# Fitting a minibinder to a strand of a NikR domain

A leucine on a β-strand of the target sat at the heart of this binding site, offering its backbone for hydrogen bonding and its side chain for packing. The target was a bacterial protein containing the C-terminal nickel-binding domain of the transcription factor NikR, and its partner was a 94-residue minibinder. All structures and binding changes described here were computed from a model, not measured.

Target sequence: MEKRLGFVGLIIEDREHNAANVNMLLSEFGDIILSRTGVPCPERNCSAITLVIDASTDQLGSLTGRLGRIAGVSVKSMLSKMQHA

Starting binder sequence: SSSENGGVYDEVELLLFLAGVGEETLWVQVILIRNGRRLFVKEFNASKILKVARRGSNVYIYFKAGPVSRVKISEEEAEELYRLFLEALRIVNS

This is the structural model for those sequences.
Amino acid sequence: MEKRLGFVGLIIEDREHNAANVNMLLSEFGDIILSRTGVPCPERNCSAITLVIDASTDQLGSLTGRLGRIAGVSVKSMLSKMQHA
Amino acid sequence: SSSENGGVYDEVELLLFLAGVGEETLWVQVILIRNGRRLFVKEFNASKILKVARRGSNVYIYFKAGPVSRVKISEEEAEELYRLFLEALRIVNS
């Protein structure tokens, strides 16, 4: 599948093990992640993470599906329009 | 300290670290801190970087396939970050 530039946005509630579980999962997908920005927001008991990715639809689906199984993690994503030869 | 990153910071932490399960990925990490609190963390996958450039307080990160990213910090810290990116690139390209 052709890789496309995209974004993933995460809101991670401050719960025991959530940061560690998210970090471990993102490490497994390091090959599709170009950069990551994390913004802690302790006043709202959460953190935000933004990922810039270069991924196929299958790779993105795997990442977002696994992230979405973690209680207290909200995920939104998009891929750029398909590139044409 | 600088206000160009959306707030005044008083400390910067710069780090190289390896991450991954079975496949190691080298990351350059930038943490901006004010009064002991993290303002934000930025991390860059060195294997995805084509080149870096510095102009004064700005470090520009050019990905092999992706956008140009920019980190703006004090000029002294930008030089240190630039050298850290060059070290990361030497490691991943060796």

The binder's third strand paired with the target, backbone to backbone: binder V41 with target G38, binder E43 with target R36, and binder N45 with that leucine, L34. Around this seam, binder W27, F44, F63 and P67 rested against target I33, S35, L34 and L5, respectively. Salt bridges joined binder E43 to target R36 and binder R37 to the target's own E43. Every substitution below was made in the binder.

## 1. Positions 19 and 43

With A to V at position 19 and E to K at position 43, the binder's predicted hold on the target was far weaker than at the start. Binder A19, on the first strand, had only grazed target S27, whereas binder E43 had paired its charge with target R36. The variant could not be placed reliably. Repulsion between lysine and arginine was a plausible cause, although the valine may have contributed.

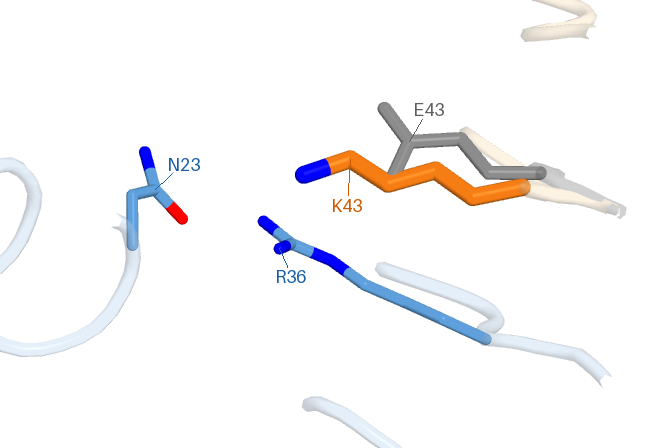
E to K at position 43, overlaid on the earlier pose, with the old side chain gray, the new one orange, and target N23 and R36 blue. Throughout, dashed lines are the polar contacts of just the one model drawn; only those that persist from model to model count as bonds in the text.

## 2. Positions 20 and 45

The computed affinity of the variant with G to N at position 20 and N to E at position 45 came out far behind the starting design. Binder G20 had skimmed target S27 from a loop, while binder N45 had hydrogen-bonded to the backbone of target G30 and I33. No dependable binding arrangement emerged. Glutamate lacks asparagine's side-chain hydrogen-bond donor, which may have mattered, as may the loss of a flexible glycine.

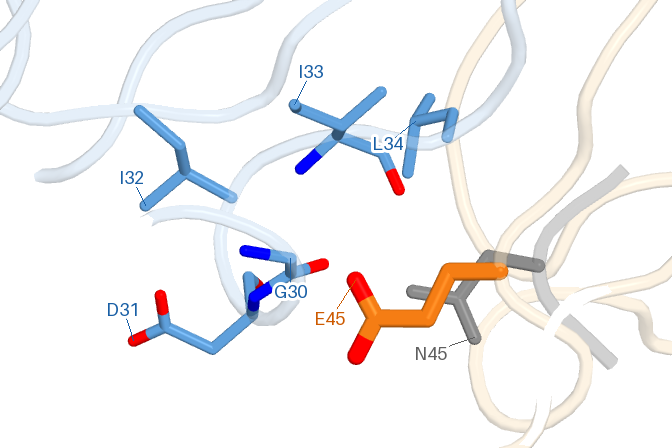
N to E at position 45, overlaid on the earlier pose beside target G30, D31, I32, I33 and L34.

## 3. Positions 42 and 67

When K to L at position 42 and P to N at position 67 were made, binding was expected to be poorer. Binder K42 had lightly touched target R36 and T37 from the third strand, and binder P67 had leaned on target L5 from the sixth. The new complex was uncertain, and the two effects could not be separated.

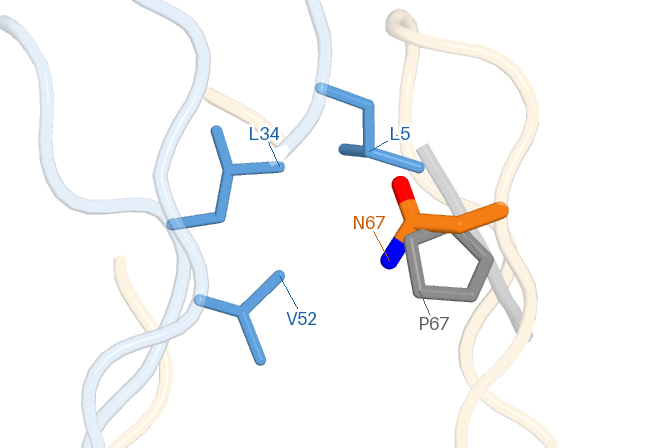
P to N at position 67, with target L5, L34 and V52.

## 4. Positions 20 and 27

G to S at position 20 with W to L at position 27 rendered the binder far less potent at binding, by prediction. Binder G20 had been marginal to the interface, but W27, on its second strand, had covered target I33. Leucine might have been too short to do the same, though the variant had no trustworthy placement and the serine remained a possible cause.

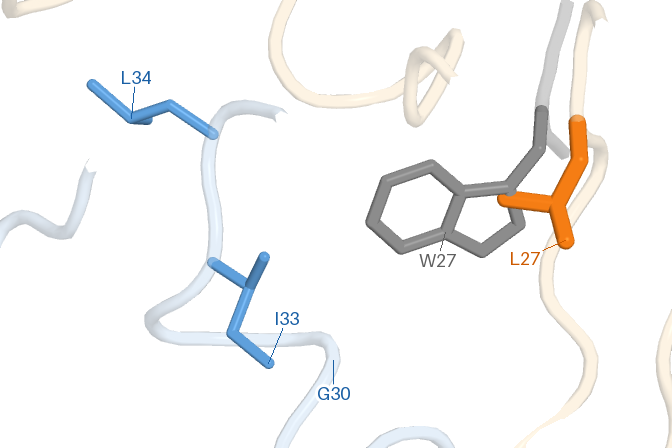
W to L at position 27, with target G30, I33 and L34.

## 5. Position 63

In the variant with F to W at position 63, the modelled hold was far weaker. Binder F63, on the fifth strand, had nestled against target L34, and with tryptophan the model found no convincing fit. Since both residues are aromatic, the likely difficulty was the larger ring system.

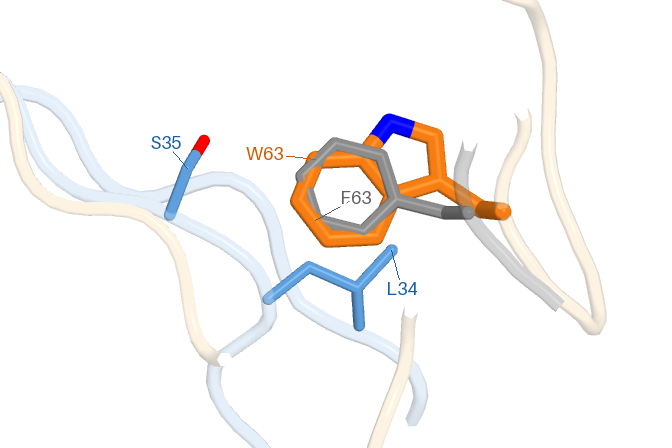
F to W at position 63, with target L34 and S35.

## 6. Position 66

Predicted affinity with G to I at position 66 fell far behind the best design so far. Binder G66, on the sixth strand, had just reached target L5. Isoleucine might seem a good partner for that leucine, but the binder lost its defined placement. A bulky, branched side chain may have crowded the site or strained a backbone suited to glycine.

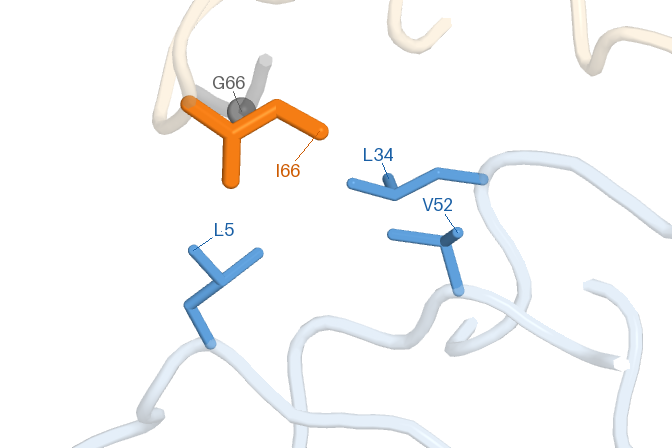
G to I at position 66, with target L5, L34 and V52.

## 7. Positions 25 and 39

With T to S at position 25 and L to Q at position 39, binding was expected to be comparable. Binder position 25, on the second strand, made no lasting target contact in either form. Binder Q39 brushed target V39 and P40 as the leucine had, and also grazed target G38. Such peripheral positions apparently tolerated change. Neither substitution was kept.

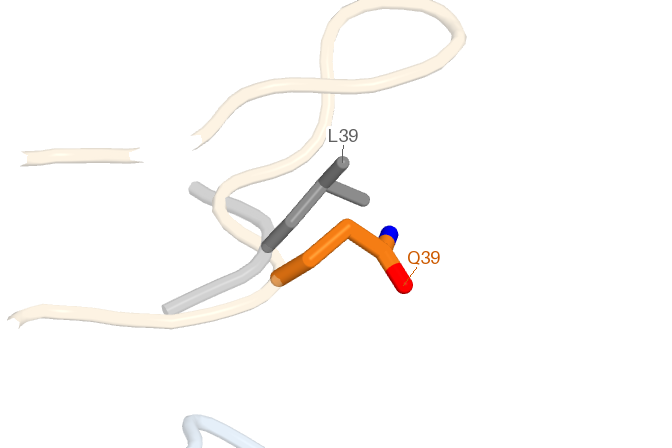
L to Q at position 39, with no target residue near enough to draw.

## 8. Position 69

S to E at position 69 was predicted to make the binder more potent at binding. Binder S69, on the sixth strand, had no persistent target contact, whereas glutamate hydrogen-bonded to target S35. Its greater length probably brought an acceptor within reach of that residue. Binder R37 also gained packing against target P42. This variant became the best design so far, and E69 was carried forward.

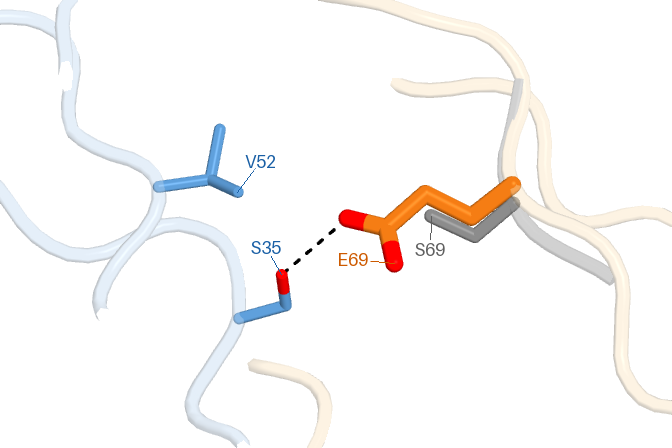
S to E at position 69, with target S35 and V52.

## 9. Positions 43 and 63

With E to D at position 43 and F to L at position 63, the computed hold was far weaker than that of the E69 design. Aspartate kept the charge facing target R36, and leucine kept a hydrophobic partner for target L34, yet no reliable complex resulted. Both replacements were smaller, suggesting that reach or shape mattered at one or both positions.

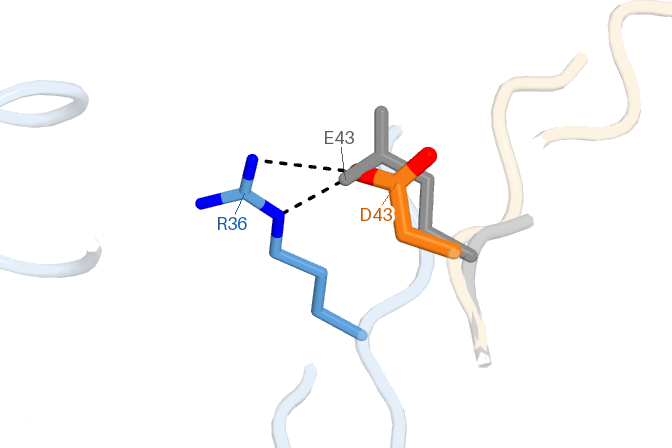
E to D at position 43, with target R36.

## 10. Positions 44 and 65

The modelled affinity with F to P at position 44 and A to M at position 65 came out far behind. Binder F44 had lain against target S35, and the binder's loop residue A65 had grazed target L34 and D54. The variant's placement was unresolved. Proline lacks a backbone NH and suits strands poorly, so it may have distorted the pairing strand, although crowding by methionine was also possible.

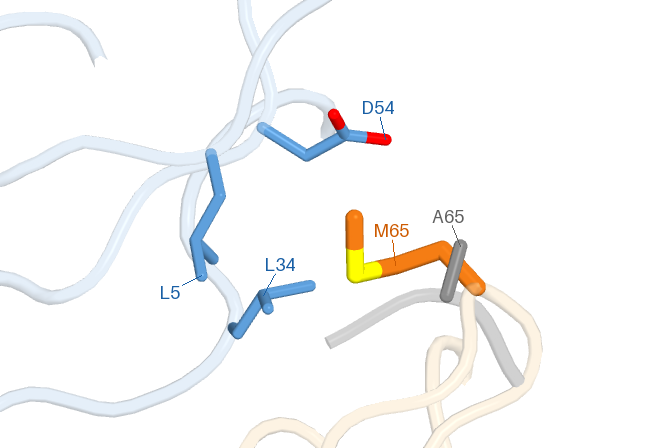
A to M at position 65, with target L5, L34 and D54.

## 11. Positions 41 and 63

When V to L at position 41 and F to L at position 63 were made, predicted binding was far poorer. Binder V41 had bonded to target G38 through its backbone, which leucine could also do in principle, though it favors strands less. The model settled on no clear arrangement. Binder L63 was shared with variant 9, casting suspicion on the loss of the ring against target L34 without isolating it.

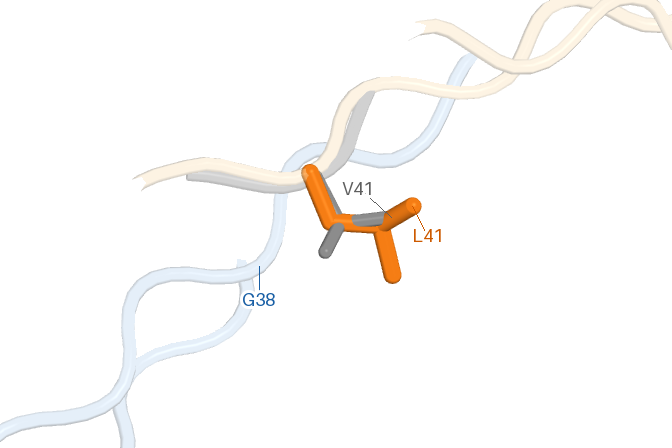
V to L at position 41, with target G38.

## 12. Position 27

W to V at position 27 left the binder less potent at binding in the model. Valine lost the tryptophan's contact with target I33. Binder N45 also lost its hydrogen bond to the backbone of target I33 and its packing on target L34, and a new hydrogen bond from binder K42 to target T37 did not compensate. The large ring therefore seemed to support neighboring contacts as well as its own.

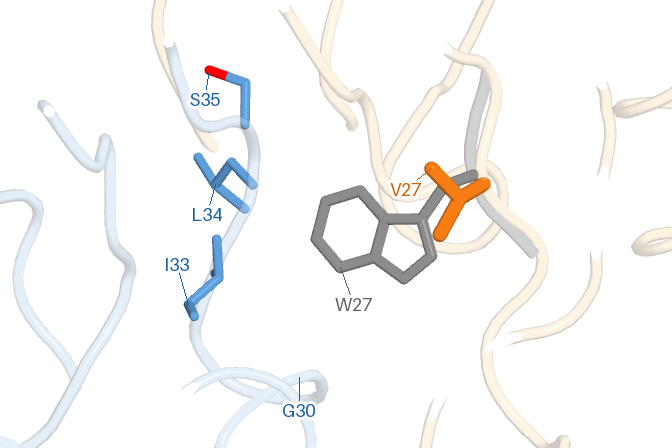
W to V at position 27, with target G30, I33, L34 and S35.

## 13. Positions 27 and 43

In the variant with W to Q at position 27 and E to L at position 43, the predicted hold was far weaker. The substitutions removed both the aromatic partner of target I33 and the acidic partner of target R36, and the binder could not be positioned with confidence. Either loss might have been responsible.

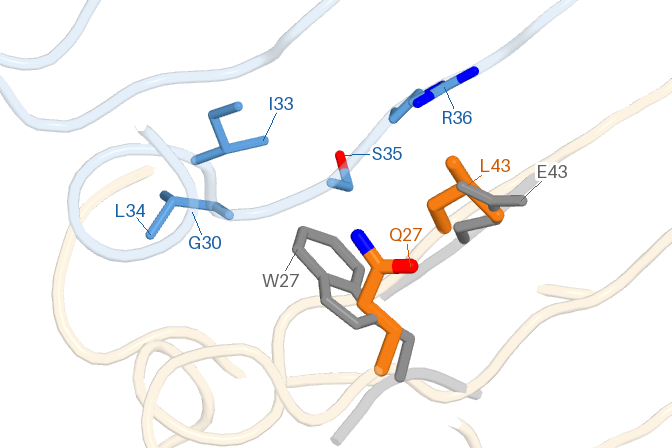
E to L at position 43 and W to Q at position 27, overlaid on the earlier pose beside target G30, I33, L34, S35 and R36.

## 14. Position 19

Computed affinity with A to F at position 19 trailed far behind the best design so far. The alanine had made only glancing contact with target S27, and phenylalanine gave no credible complex. Together with the valine in variant 1, this suggested little room for a larger residue, whether at the interface or within the binder.

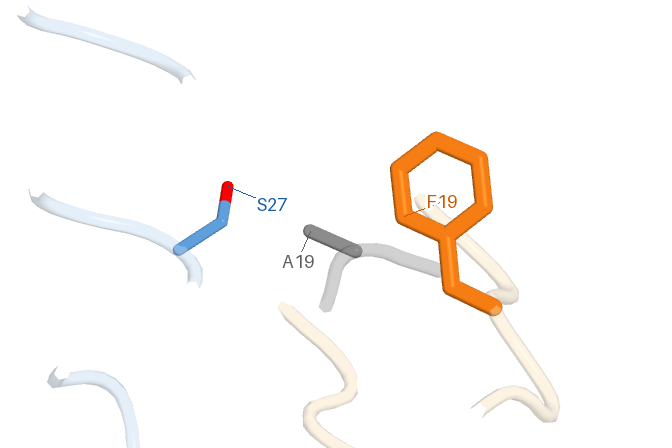
A to F at position 19, overlaid on the earlier pose beside target S27.

## 15. Position 37

With R to D at position 37, binding was expected to be poorer. From the third strand, binder R37 had reached a target loop, lying against P42 and forming a salt bridge with E43 there. Aspartate kept neither contact, probably because it was short and carried the same charge as the target glutamate.

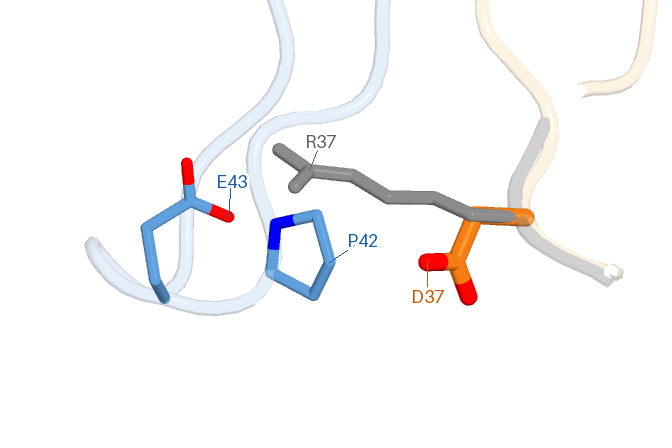
R to D at position 37, with target P42 and E43.

## 16. Positions 21 and 67

V to K at position 21 with P to N at position 67 was predicted to render the binder far more potent at binding. The binder's loop residue V21 had brushed target E28, but lysine made no stable contact, so a new salt bridge was not the explanation. Binder N67 kept the proline's contact with target L5 but not with V52. Elsewhere, binder K42 and A65 settled against target T37 and D54, respectively, while binder R37 left target P42.

These shifts suggested a subtle reseating, but did not clearly explain so large a gain. Binder N67 had also appeared in the poorer variant 3, with a different partner and without E69, so neither substitution could take sole credit. Both were carried forward.

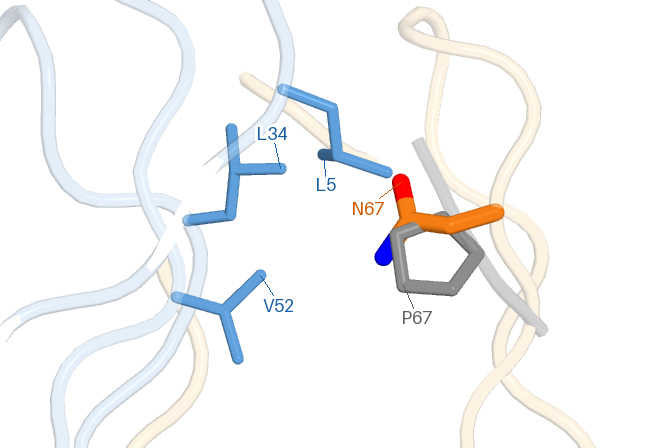
P to N at position 67, with target L5, L34 and V52.

## 17. Positions 2 and 12

With S to N at position 2 and V to L at position 12, the modelled hold was far weaker than that of variant 16. Neither binder position, in the opening loop and first strand respectively, steadily touched the target before or after. Binder K42 exchanged packing on target T37 for a hydrogen bond, but the contacts did not account for the loss.

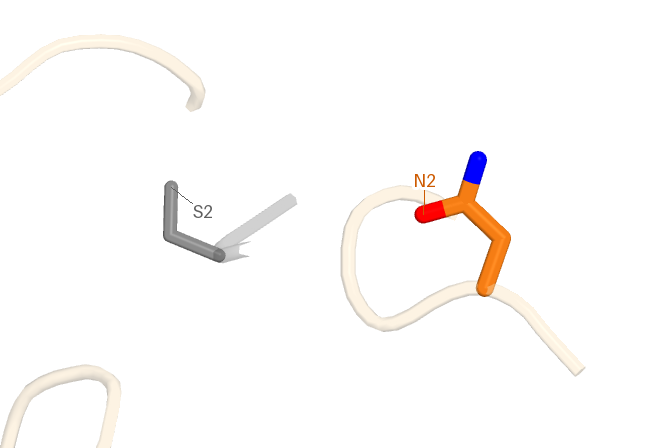
S to N at position 2, with the old binder overlaid on the new pose and no target residue near enough to draw.

## 18. Position 39

The predicted affinity with L to I at position 39 came out about even with the best design so far. Both side chains only skimmed target G38, V39 and P40, consistent with the tolerance seen for glutamine. The substitution was not kept.

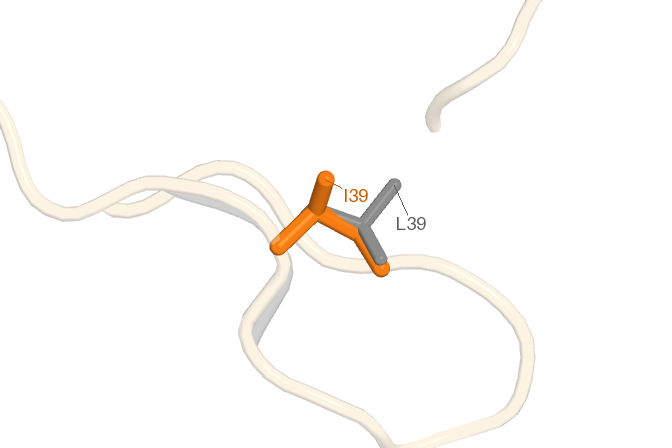
L to I at position 39, with no target residue near enough to draw.

## The resulting design

Variant 16 was the best overall, with far better predicted binding than the start and a confidently modelled interface. It carried V to K at position 21, P to N at position 67 and S to E at position 69.

Final binder sequence: SSSENGGVYDEVELLLFLAGKGEETLWVQVILIRNGRRLFVKEFNASKILKVARRGSNVYIYFKAGNVERVKISEEEAEELYRLFLEALRIVNS

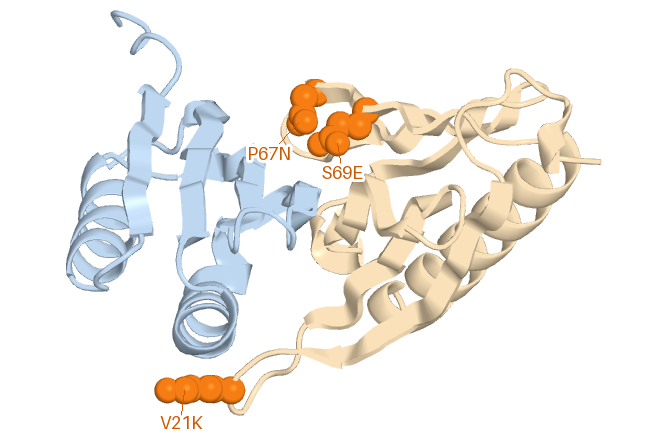
The final complex, with the target pale blue, the binder pale orange and side chains that differ from the start as orange spheres.

## What the target asked of a binder

The predictions favored a binder strand that paired with target L34 through G38, using binder V41, E43 and N45, with the asparagine also bonding to the backbone of target G30 and I33. Aromatic side chains flanked this seam: a large ring at binder position 27 for target I33, and phenylalanines at 44 and 63 for target S35 and L34. Long, charged side chains were favored around it, with arginine at binder position 37 for target E43, and glutamates at 43 and 69 for target R36 and S35. Binder K21 and N67 were favored as a pair, and position 39 was permissive.

The predictions argued against enlarging binder A19, F63 or G66, shrinking W27, or reversing the charge at 37. They also suggested leaving binder V41, E43, F44 and N45 intact, though these were changed only in double substitutions. Even positions without target contacts called for caution, as the paired changes at binder positions 2 and 12 showed.